# A helical minibinder against a bacterial cystatin domain

A loop tryptophan is the landmark of this site on a cystatin domain-containing protein from Pseudomonadota. Beside it lies a helical surface rich in aromatic residues, which a 72-residue minibinder meets mainly with its second and third helices.

Target sequence: MKVFIVSAWCLVFSVFTQAHAGDPIPQTNWGGVFKVPVDKVDEVDQAARKWADWIKETHPLGSDDENNLASLSITRSLPQAGYVYYVIVEIYPTAAGLKNHQKIYQETSWKPEYSPTFSEFGSKVMRYLVSGSKQRRTVYHLVPSRDH

Starting binder: LPTLAEIEAMDIPELKATQAKLLDMIVEVRQALAAAGGDSEELTETLKEIYMALFSVTAELYKKKKAEEAAQ

Modelled complex:
């Protein structure tokens, strides 16, 4: 049962990857995997939510313009041996979208409504970045919704 | 990478230029990580260091922009 569920998700991910097989993906890991101690989860959630809010409020979204962010996904695991794993994935249709993301960062990062977002993302999220060969990261679109 | 003392000594134009340079470095390291399938501890640590420097520069830029507004 558990193996079947994992296999089904791997097949879904593989099908989406094959749908883009003709084009190299410009950002195969435009985010990362973060290994977070369980007692730090609340502050990582808050910092990750601020990051997502900054993107929702400042970035044009969608895959139909080269300057857009196509999707943002932030997911977290259940606790495993004292850790929770976060996966953050940002997908851009082209390198121009990534350049526009960085332009938006330069234009907005000094503003008082966003300055805490970047200090907290650095100190509370980026510090847990791990390397890894998780080649089949699940990609989720950022849905404009009330995530709570 | 600039030290915290070097960042504190920069004026606003220098901070903005440093921001742009660090953002370009992030693109390069992210592309190298993508080519390695995300499987490089050295590039991962480099990326973390560049992001930490970027956010320190950003915090100093905010501080100096705020001080500039107060002087007006």
């Amino acid at each position: 049962m558990k193996v079947f569920i994992v296999s089904a998700w791997c097949l879904v991910f593989s099908v989406f990857t094959q749908a883009h097989a003709g084009d190299p993906i410009p950002q195969t890991n435009w985010g990362g995997v973060f290994k977070v101690p369980v007692d730090k989860v609340d502050e990582v959630d808050q910092a990750a939510r601020k990051w997502a809010d900054w993107i929702k409020e400042t970035h044009p979204l969608g895959s139909d313009d080269e300057n857009n962010l196509a999707s943002l996904s932030i997911t977290r695991s259940l606790p495993q041996a004292g850790y929770v794993y976060y996966v953050i994935v940002e997908i851009y249709p082209t390198a121009a979208g990534l350049k526009n993301h960085q332009k938006i960062y330069q234009e907005t990062s000094w503003k008082p409504e966003y300055s805490p977002t970047f200090s907290e993302f650095g100190s509370k999220v980026m510090r847990y970045l791990v390397s890894g060969s998780k080649q089949r990261r699940t990609v989720y679109h950022l849905v404009p919704s009330r995530d709570h | 990478l600039p030290t915290l003392a070097e960042i504190e000594a920069m004026d606003i134009p220098e901070l903005k230029a440093t921001q742009a340079k660090l953002l370009d470095m992030i693109v390069e390291v992210r592309q190298a990580l993508a080519a390695a399938g995300g499987d490089s501890e050295e590039l991962t640590e480099t990326l973390k260091e560049i992001y930490m420097a970027l956010f320190s520069v950003t915090a100093e830029l905010y501080k100096k922009k705020k001080a500039e507004e107060a002087a007006q």

All structures and outcomes here come from computation rather than experiment. Each variant is made from, and compared with, the working design, meaning the best one so far.

## The Trp110 loop

With Tyr62→Lys, in the binder's third helix, predicted affinity falls sharply. The tyrosine rests against the target's Trp110, Lys111, Pro112 and Ser115, whereas the lysine variant has no reliable placement. Lysine probably cannot replace the broad ring face, and its charge may be unwelcome near the target's Lys111.

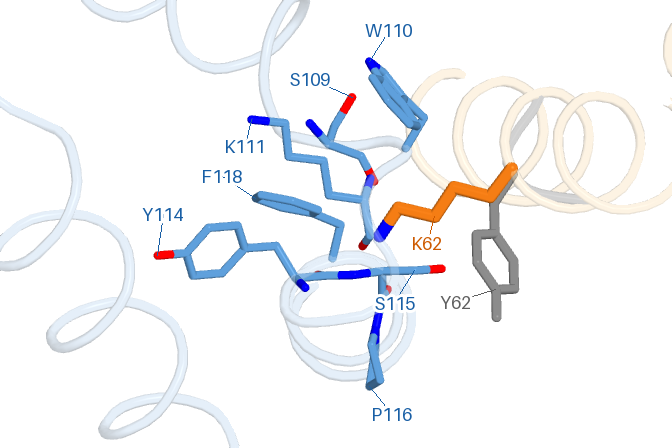
Tyr62→Lys is laid onto the earlier design's pose near target Trp110, Lys111 and Ser115, with the old side chain gray, the new one orange and target residues blue. Each close-up shows one of several predicted models, with close polar atoms joined by dashes; the discussion ignores those that don't recur across predictions.

## The surface around Tyr105 and Gln106

Leu23→Tyr, in the second helix, is predicted to be strongly deleterious. The binder's leucine nestles against the target's Gln102, Tyr105 and Gln106, with a hydrogen bond involving backbone to Gln102. With tyrosine the complex cannot be modelled with confidence, which suggests a close fit that a long, rigid ring disturbs.

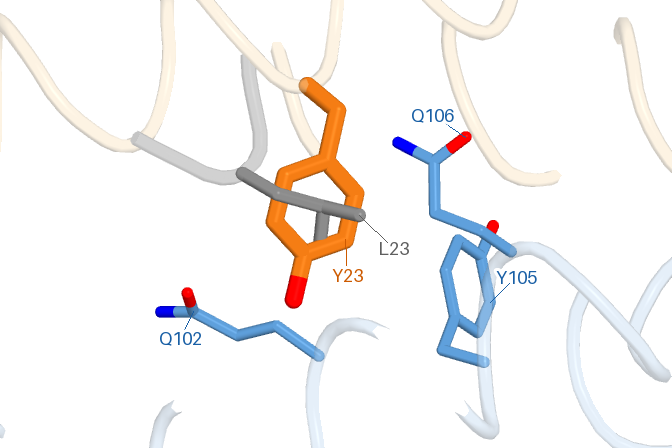
Leu23→Tyr is shown with target Gln102, Tyr105 and Gln106.

One helical turn away, Gln19→Met is predicted to be beneficial. The glutamine hydrogen-bonds to the target's Ser109; methionine gives that up and lies against Tyr105 and Gln106. The binder also loses the hydrogen bond from Lys16 to Gln106 and the packing of Lys48 against Arg127. A flexible, nonpolar side chain covering the tyrosine ring appears to be worth more than these polar links, which compete with water. This variant becomes the working design.

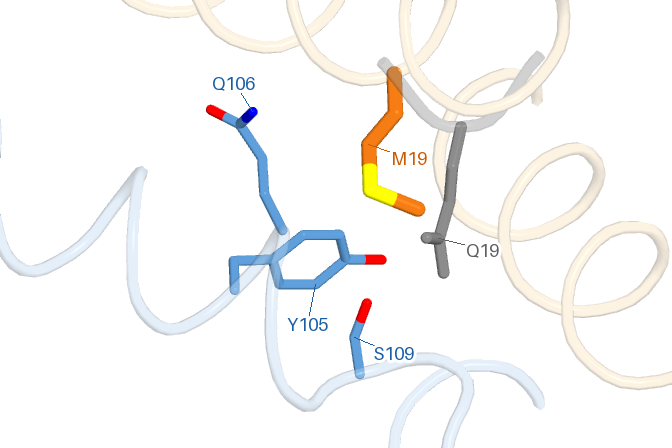
Gln19→Met is shown with target Tyr105, Gln106 and Ser109.

## The middle of the third helix

Predicted affinity drops steeply with Tyr51→Asp. The binder's tyrosine leans on the target's Met126, a favorable pairing of an aromatic ring with a sulfur-containing side chain. The aspartate variant finds no dependable binding position, plausibly because a short, charged group cannot cover the methionine and is costly to bury.

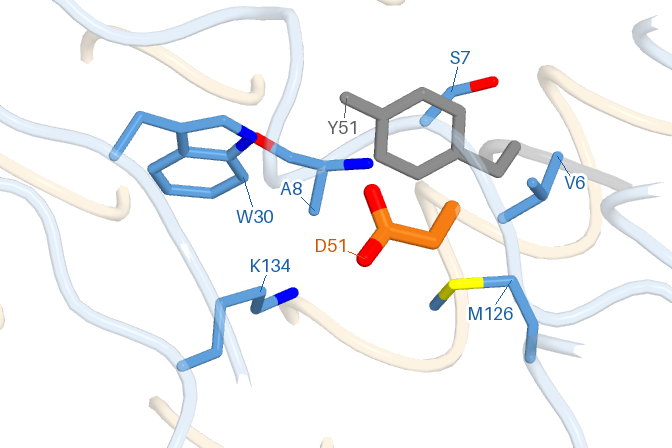
Tyr51→Asp is shown with target residues including Trp30, Met126 and Lys134.

Phe55→Leu also brings a large fall in predicted affinity. The binder's phenylalanine sits among the target's Tyr105, Phe118, Phe121 and Gly122. Leucine retains only Phe118, the binder shifts, and its Met52 comes away from Gly122. Hydrophobicity alone seems insufficient where a flat ring can reach across an aromatic cluster.

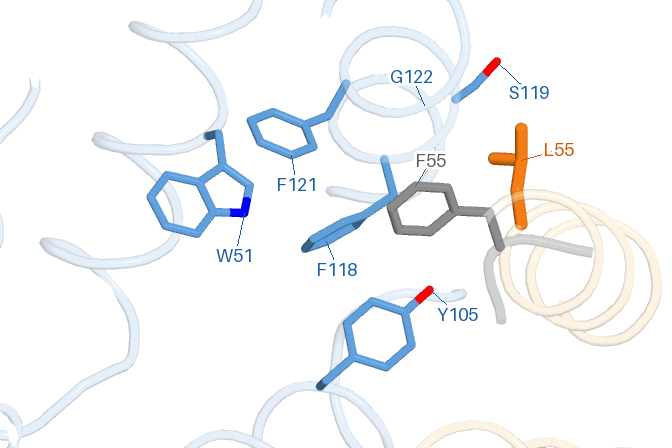
Phe55→Leu is shown with target Trp51, Tyr105, Phe118, Phe121 and Gly122.

At the same position, Phe55→Lys is predicted to be severely deleterious. The ring's contacts give way to a complex too uncertain to interpret. Lysine lacks the shape of phenylalanine and would presumably add the cost of placing a charge among nonpolar groups.

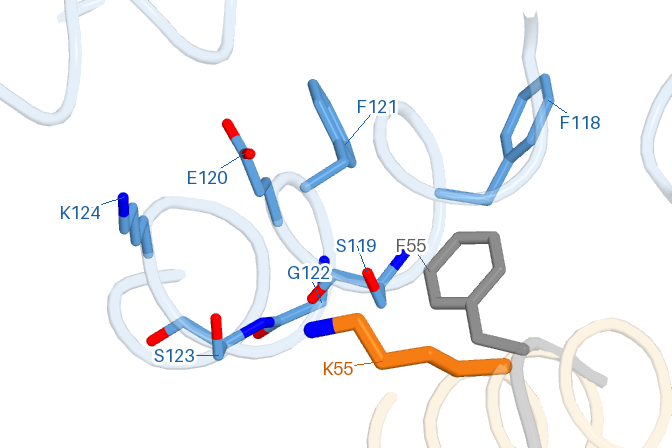
Phe55→Lys is laid onto the earlier design's pose near target Phe118, Phe121 and Gly122.

## The Trp30 side of the site

Ala34→Met, in the second helix, is predicted to be neutral. Alanine has no consistent target partner, and methionine only grazes Asn29. Elsewhere, the binder's Ile26 and Val27 leave the target's Trp30 while Leu47 meets it, and Val27 reaches the target's Leu98. The binder's Arg30 exchanges its hydrogen bond to the Gly31 backbone for a salt bridge with Glu90. These rearrangements bring no clear gain, so the working design keeps alanine.

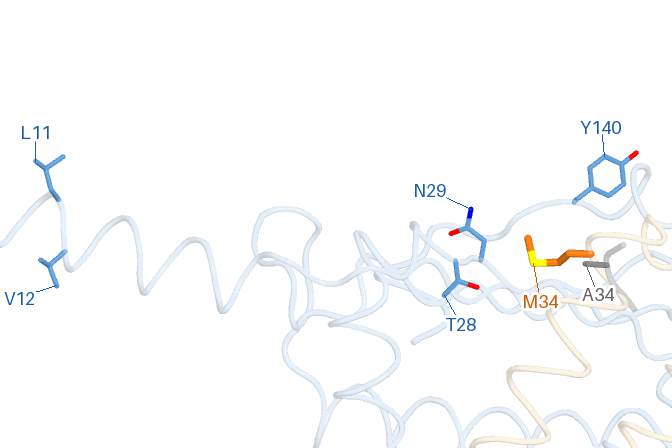
Ala34→Met is shown with target residues including Thr28, Asn29 and Tyr140.

When the binder carries Arg30→Tyr, predicted affinity falls a long way. Like arginine, tyrosine lies against the target's Trp30 and hydrogen-bonds to the Gly31 backbone, and it even adds contact with Lys134. However, the binder moves and its Thr44 loses the target's Val130. The local contacts do not explain so large a penalty, though the stiffer side chain may seat the whole binder less well.

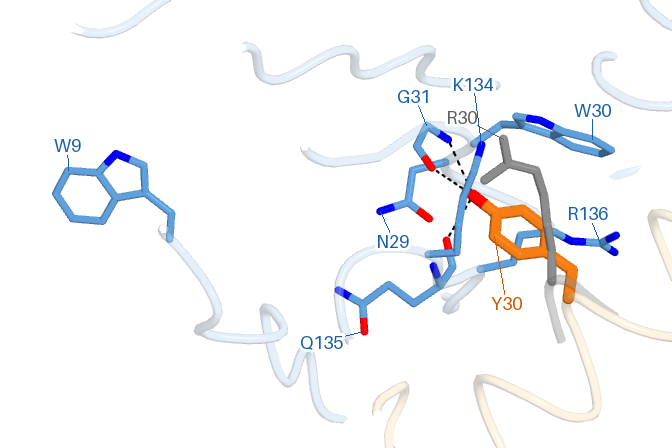
Arg30→Tyr is shown with target residues including Trp30, Gly31 and Lys134.

## Along the helices, from Gln102 to Trp110

Leu23→Phe is predicted to be highly deleterious. Leucine's fit against the target's Gln102, Tyr105 and Gln106 is replaced by no trustworthy arrangement. Since phenylalanine fares like tyrosine, the hydroxyl is unlikely to be the main problem; the ring itself probably fits poorly.

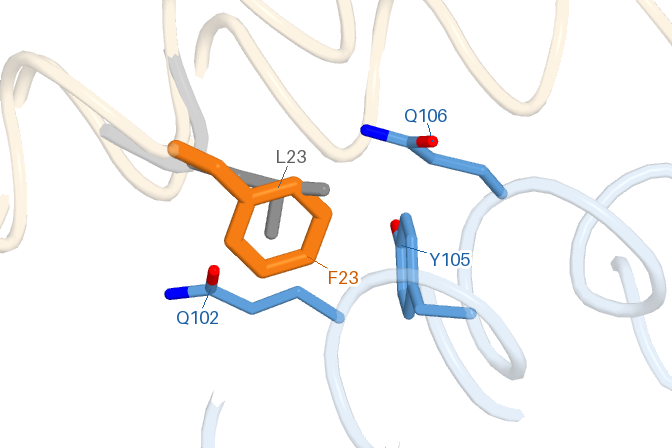
Leu23→Phe is shown with target Gln102, Tyr105 and Gln106.

For Leu61→Phe, in the third helix, predicted affinity falls substantially. The binder's leucine touches the target's Trp110, and one might expect a ring to stack there, but the variant cannot be placed reliably. With binder residues 62 and 65 also against that tryptophan, there may be too little room.

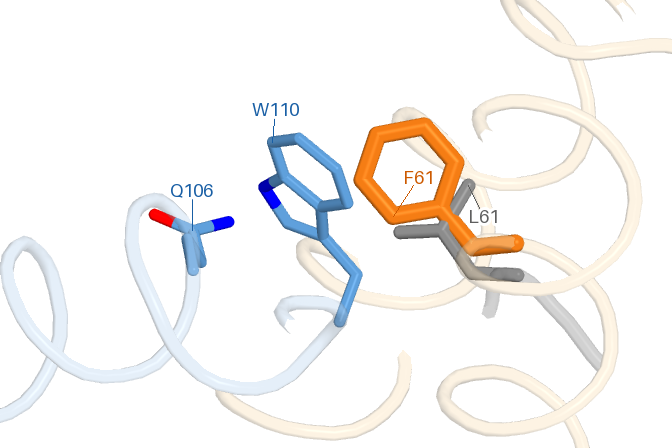
Leu61→Phe is shown with target Gln106 and Trp110.

Ala34→Gly leaves predicted affinity essentially unchanged. Neither residue makes lasting contact with the target. Together with the methionine result, this suggests a peripheral position, and alanine stays.

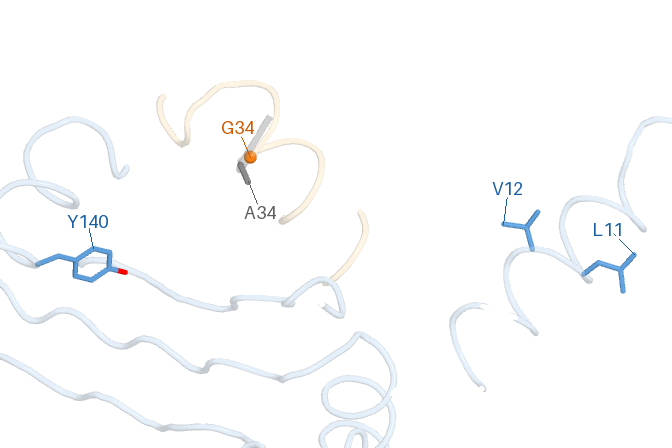
Ala34→Gly is shown with target Leu11, Val12 and Tyr140.

The mutation Leu23→Glu lowers predicted affinity drastically. Where leucine meets the target's Gln102, Tyr105 and Gln106, glutamate yields no convincing complex. Nearby glutamines do not necessarily call for a polar partner, since their methylene groups offer nonpolar surface. The substitutions tried here together suggest that leucine's compact shape and its hydrophobicity both matter.

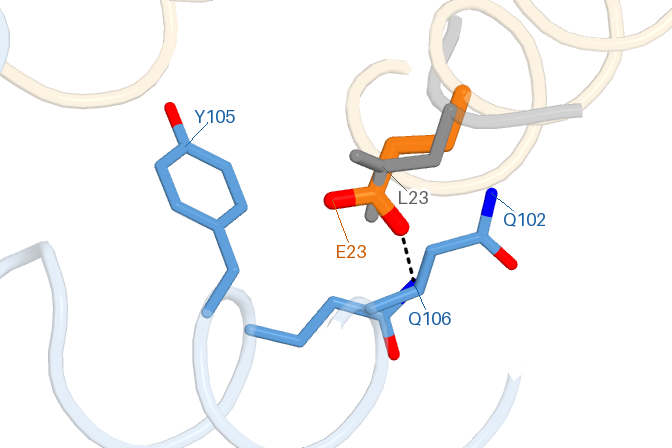
Leu23→Glu is shown with target Gln102, Tyr105 and Gln106.

## The backbone at Arg127 and Leu129

Lys48→Phe, in the third helix, is predicted to be strongly deleterious. The binder's lysine hydrogen-bonds to the backbone of the target's Arg127 and Leu129 and also rests against Leu129. Phenylalanine has no side-chain donor to offer those carbonyls, and the variant's position on the target is uncertain.

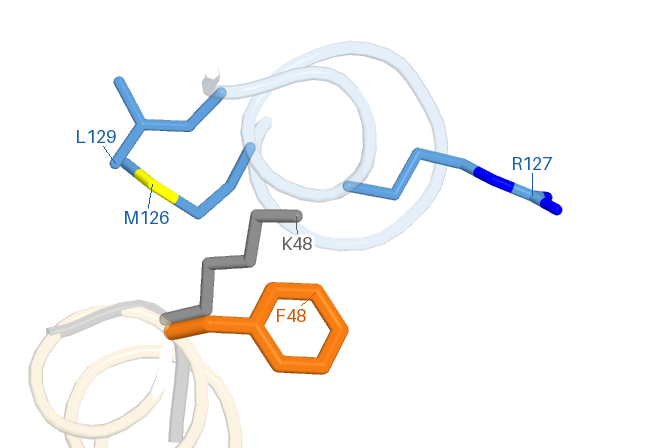
Lys48→Phe is laid onto the earlier design's pose near target Met126, Arg127 and Leu129.

Predicted affinity likewise falls far with Lys48→Trp. Again, no reliable complex replaces the one in which lysine reaches the target's backbone. Tryptophan does have a donor, but it is fixed in a bulky ring. Both results point to a need for a slender, flexible side chain with a polar tip.

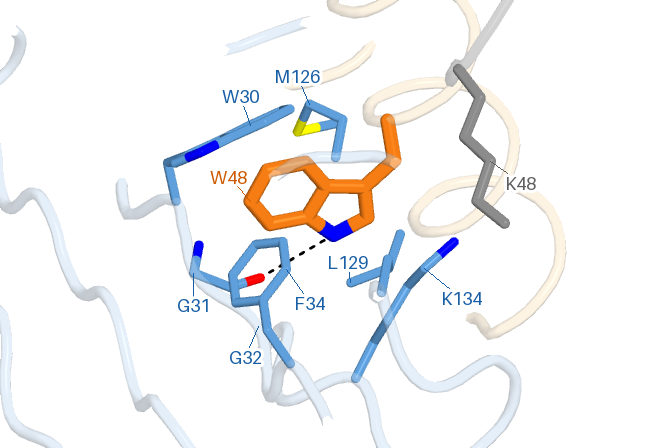
Lys48→Trp is shown with target residues including Trp30, Met126 and Leu129.

## The third helix at Phe118 and Trp110

With Phe55→Met, predicted affinity falls markedly. Methionine keeps the target's Phe118 and Gly122 but loses Tyr105 and Phe121, and renewed packing of the binder's Lys48 against Arg127 does not compensate. As with leucine, a nonpolar chain appears unable to fill the space that the ring occupies.

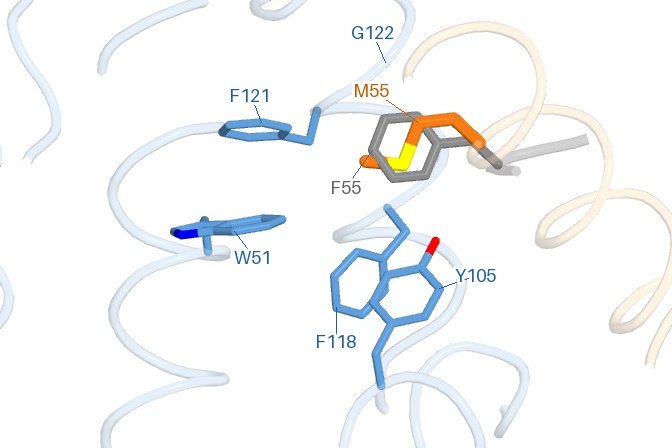
Phe55→Met is shown with target Trp51, Tyr105, Phe118, Phe121 and Gly122.

With Lys65→His, near the binder's C-terminus, predicted affinity rises. Both side chains contact the target's Trp110, but the binder shifts and its Lys48 regains packing against Arg127. A compact imidazole may settle against the indole more readily than a mobile lysine, although the contacts alone do not establish the cause. The mutation is carried forward.

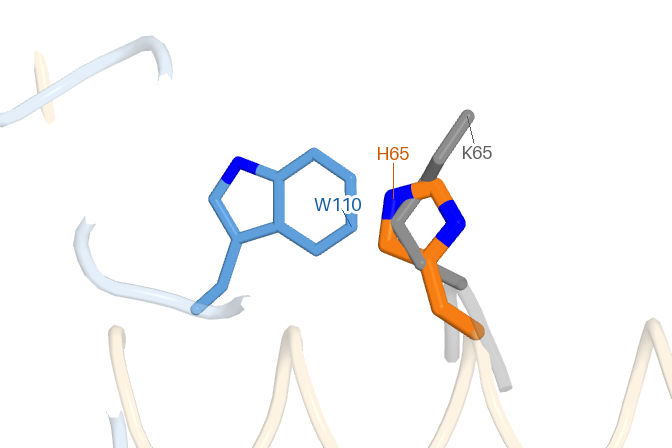
Lys65→His is shown with target Trp110.

## What the target wants

The best design is Gln19→Met/Lys65→His, with a confidently modelled interface and a predicted affinity far above that of the starting binder.

Final binder: LPTLAEIEAMDIPELKATMAKLLDMIVEVRQALAAAGGDSEELTETLKEIYMALFSVTAELYKKHKAEEAAQ

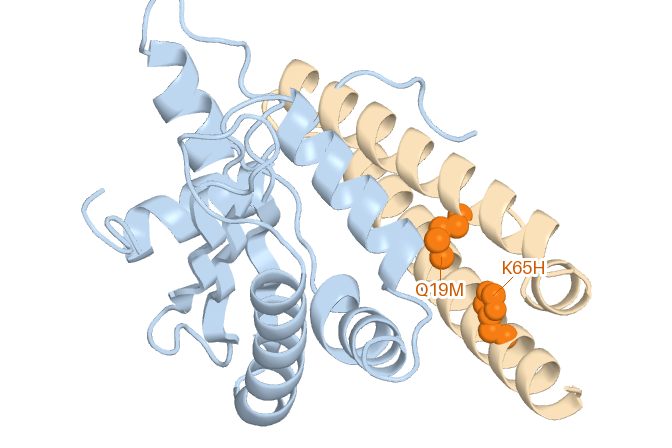
The final complex shows the target in pale blue and the binder in pale orange, with the side chains that differ from the start as orange spheres.

The predictions favor a nonpolar center built around the target's Tyr105. Binder position 55 wants phenylalanine, which in the final model also reaches the target's Trp51; position 23 wants leucine, and position 19 does better with methionine than glutamine. The binder's Tyr51 should stay over Met126. Around the target's Trp110, the preferred binder residues are Leu61, Tyr62 and His65.

Polar side chains are favored where they meet the target's backbone, with the binder's Lys48 at Arg127 and its Arg30 at Gly31. Position 34 tolerates the changes tried but gains nothing from them.

The predictions argue against the charged replacements tried at binder positions 23, 51, 55 and 62, against leucine or methionine at 55, and against new aromatic bulk at 23, 30, 48 and 61. Even on this aromatic surface, a ring seems to help only where its shape fits.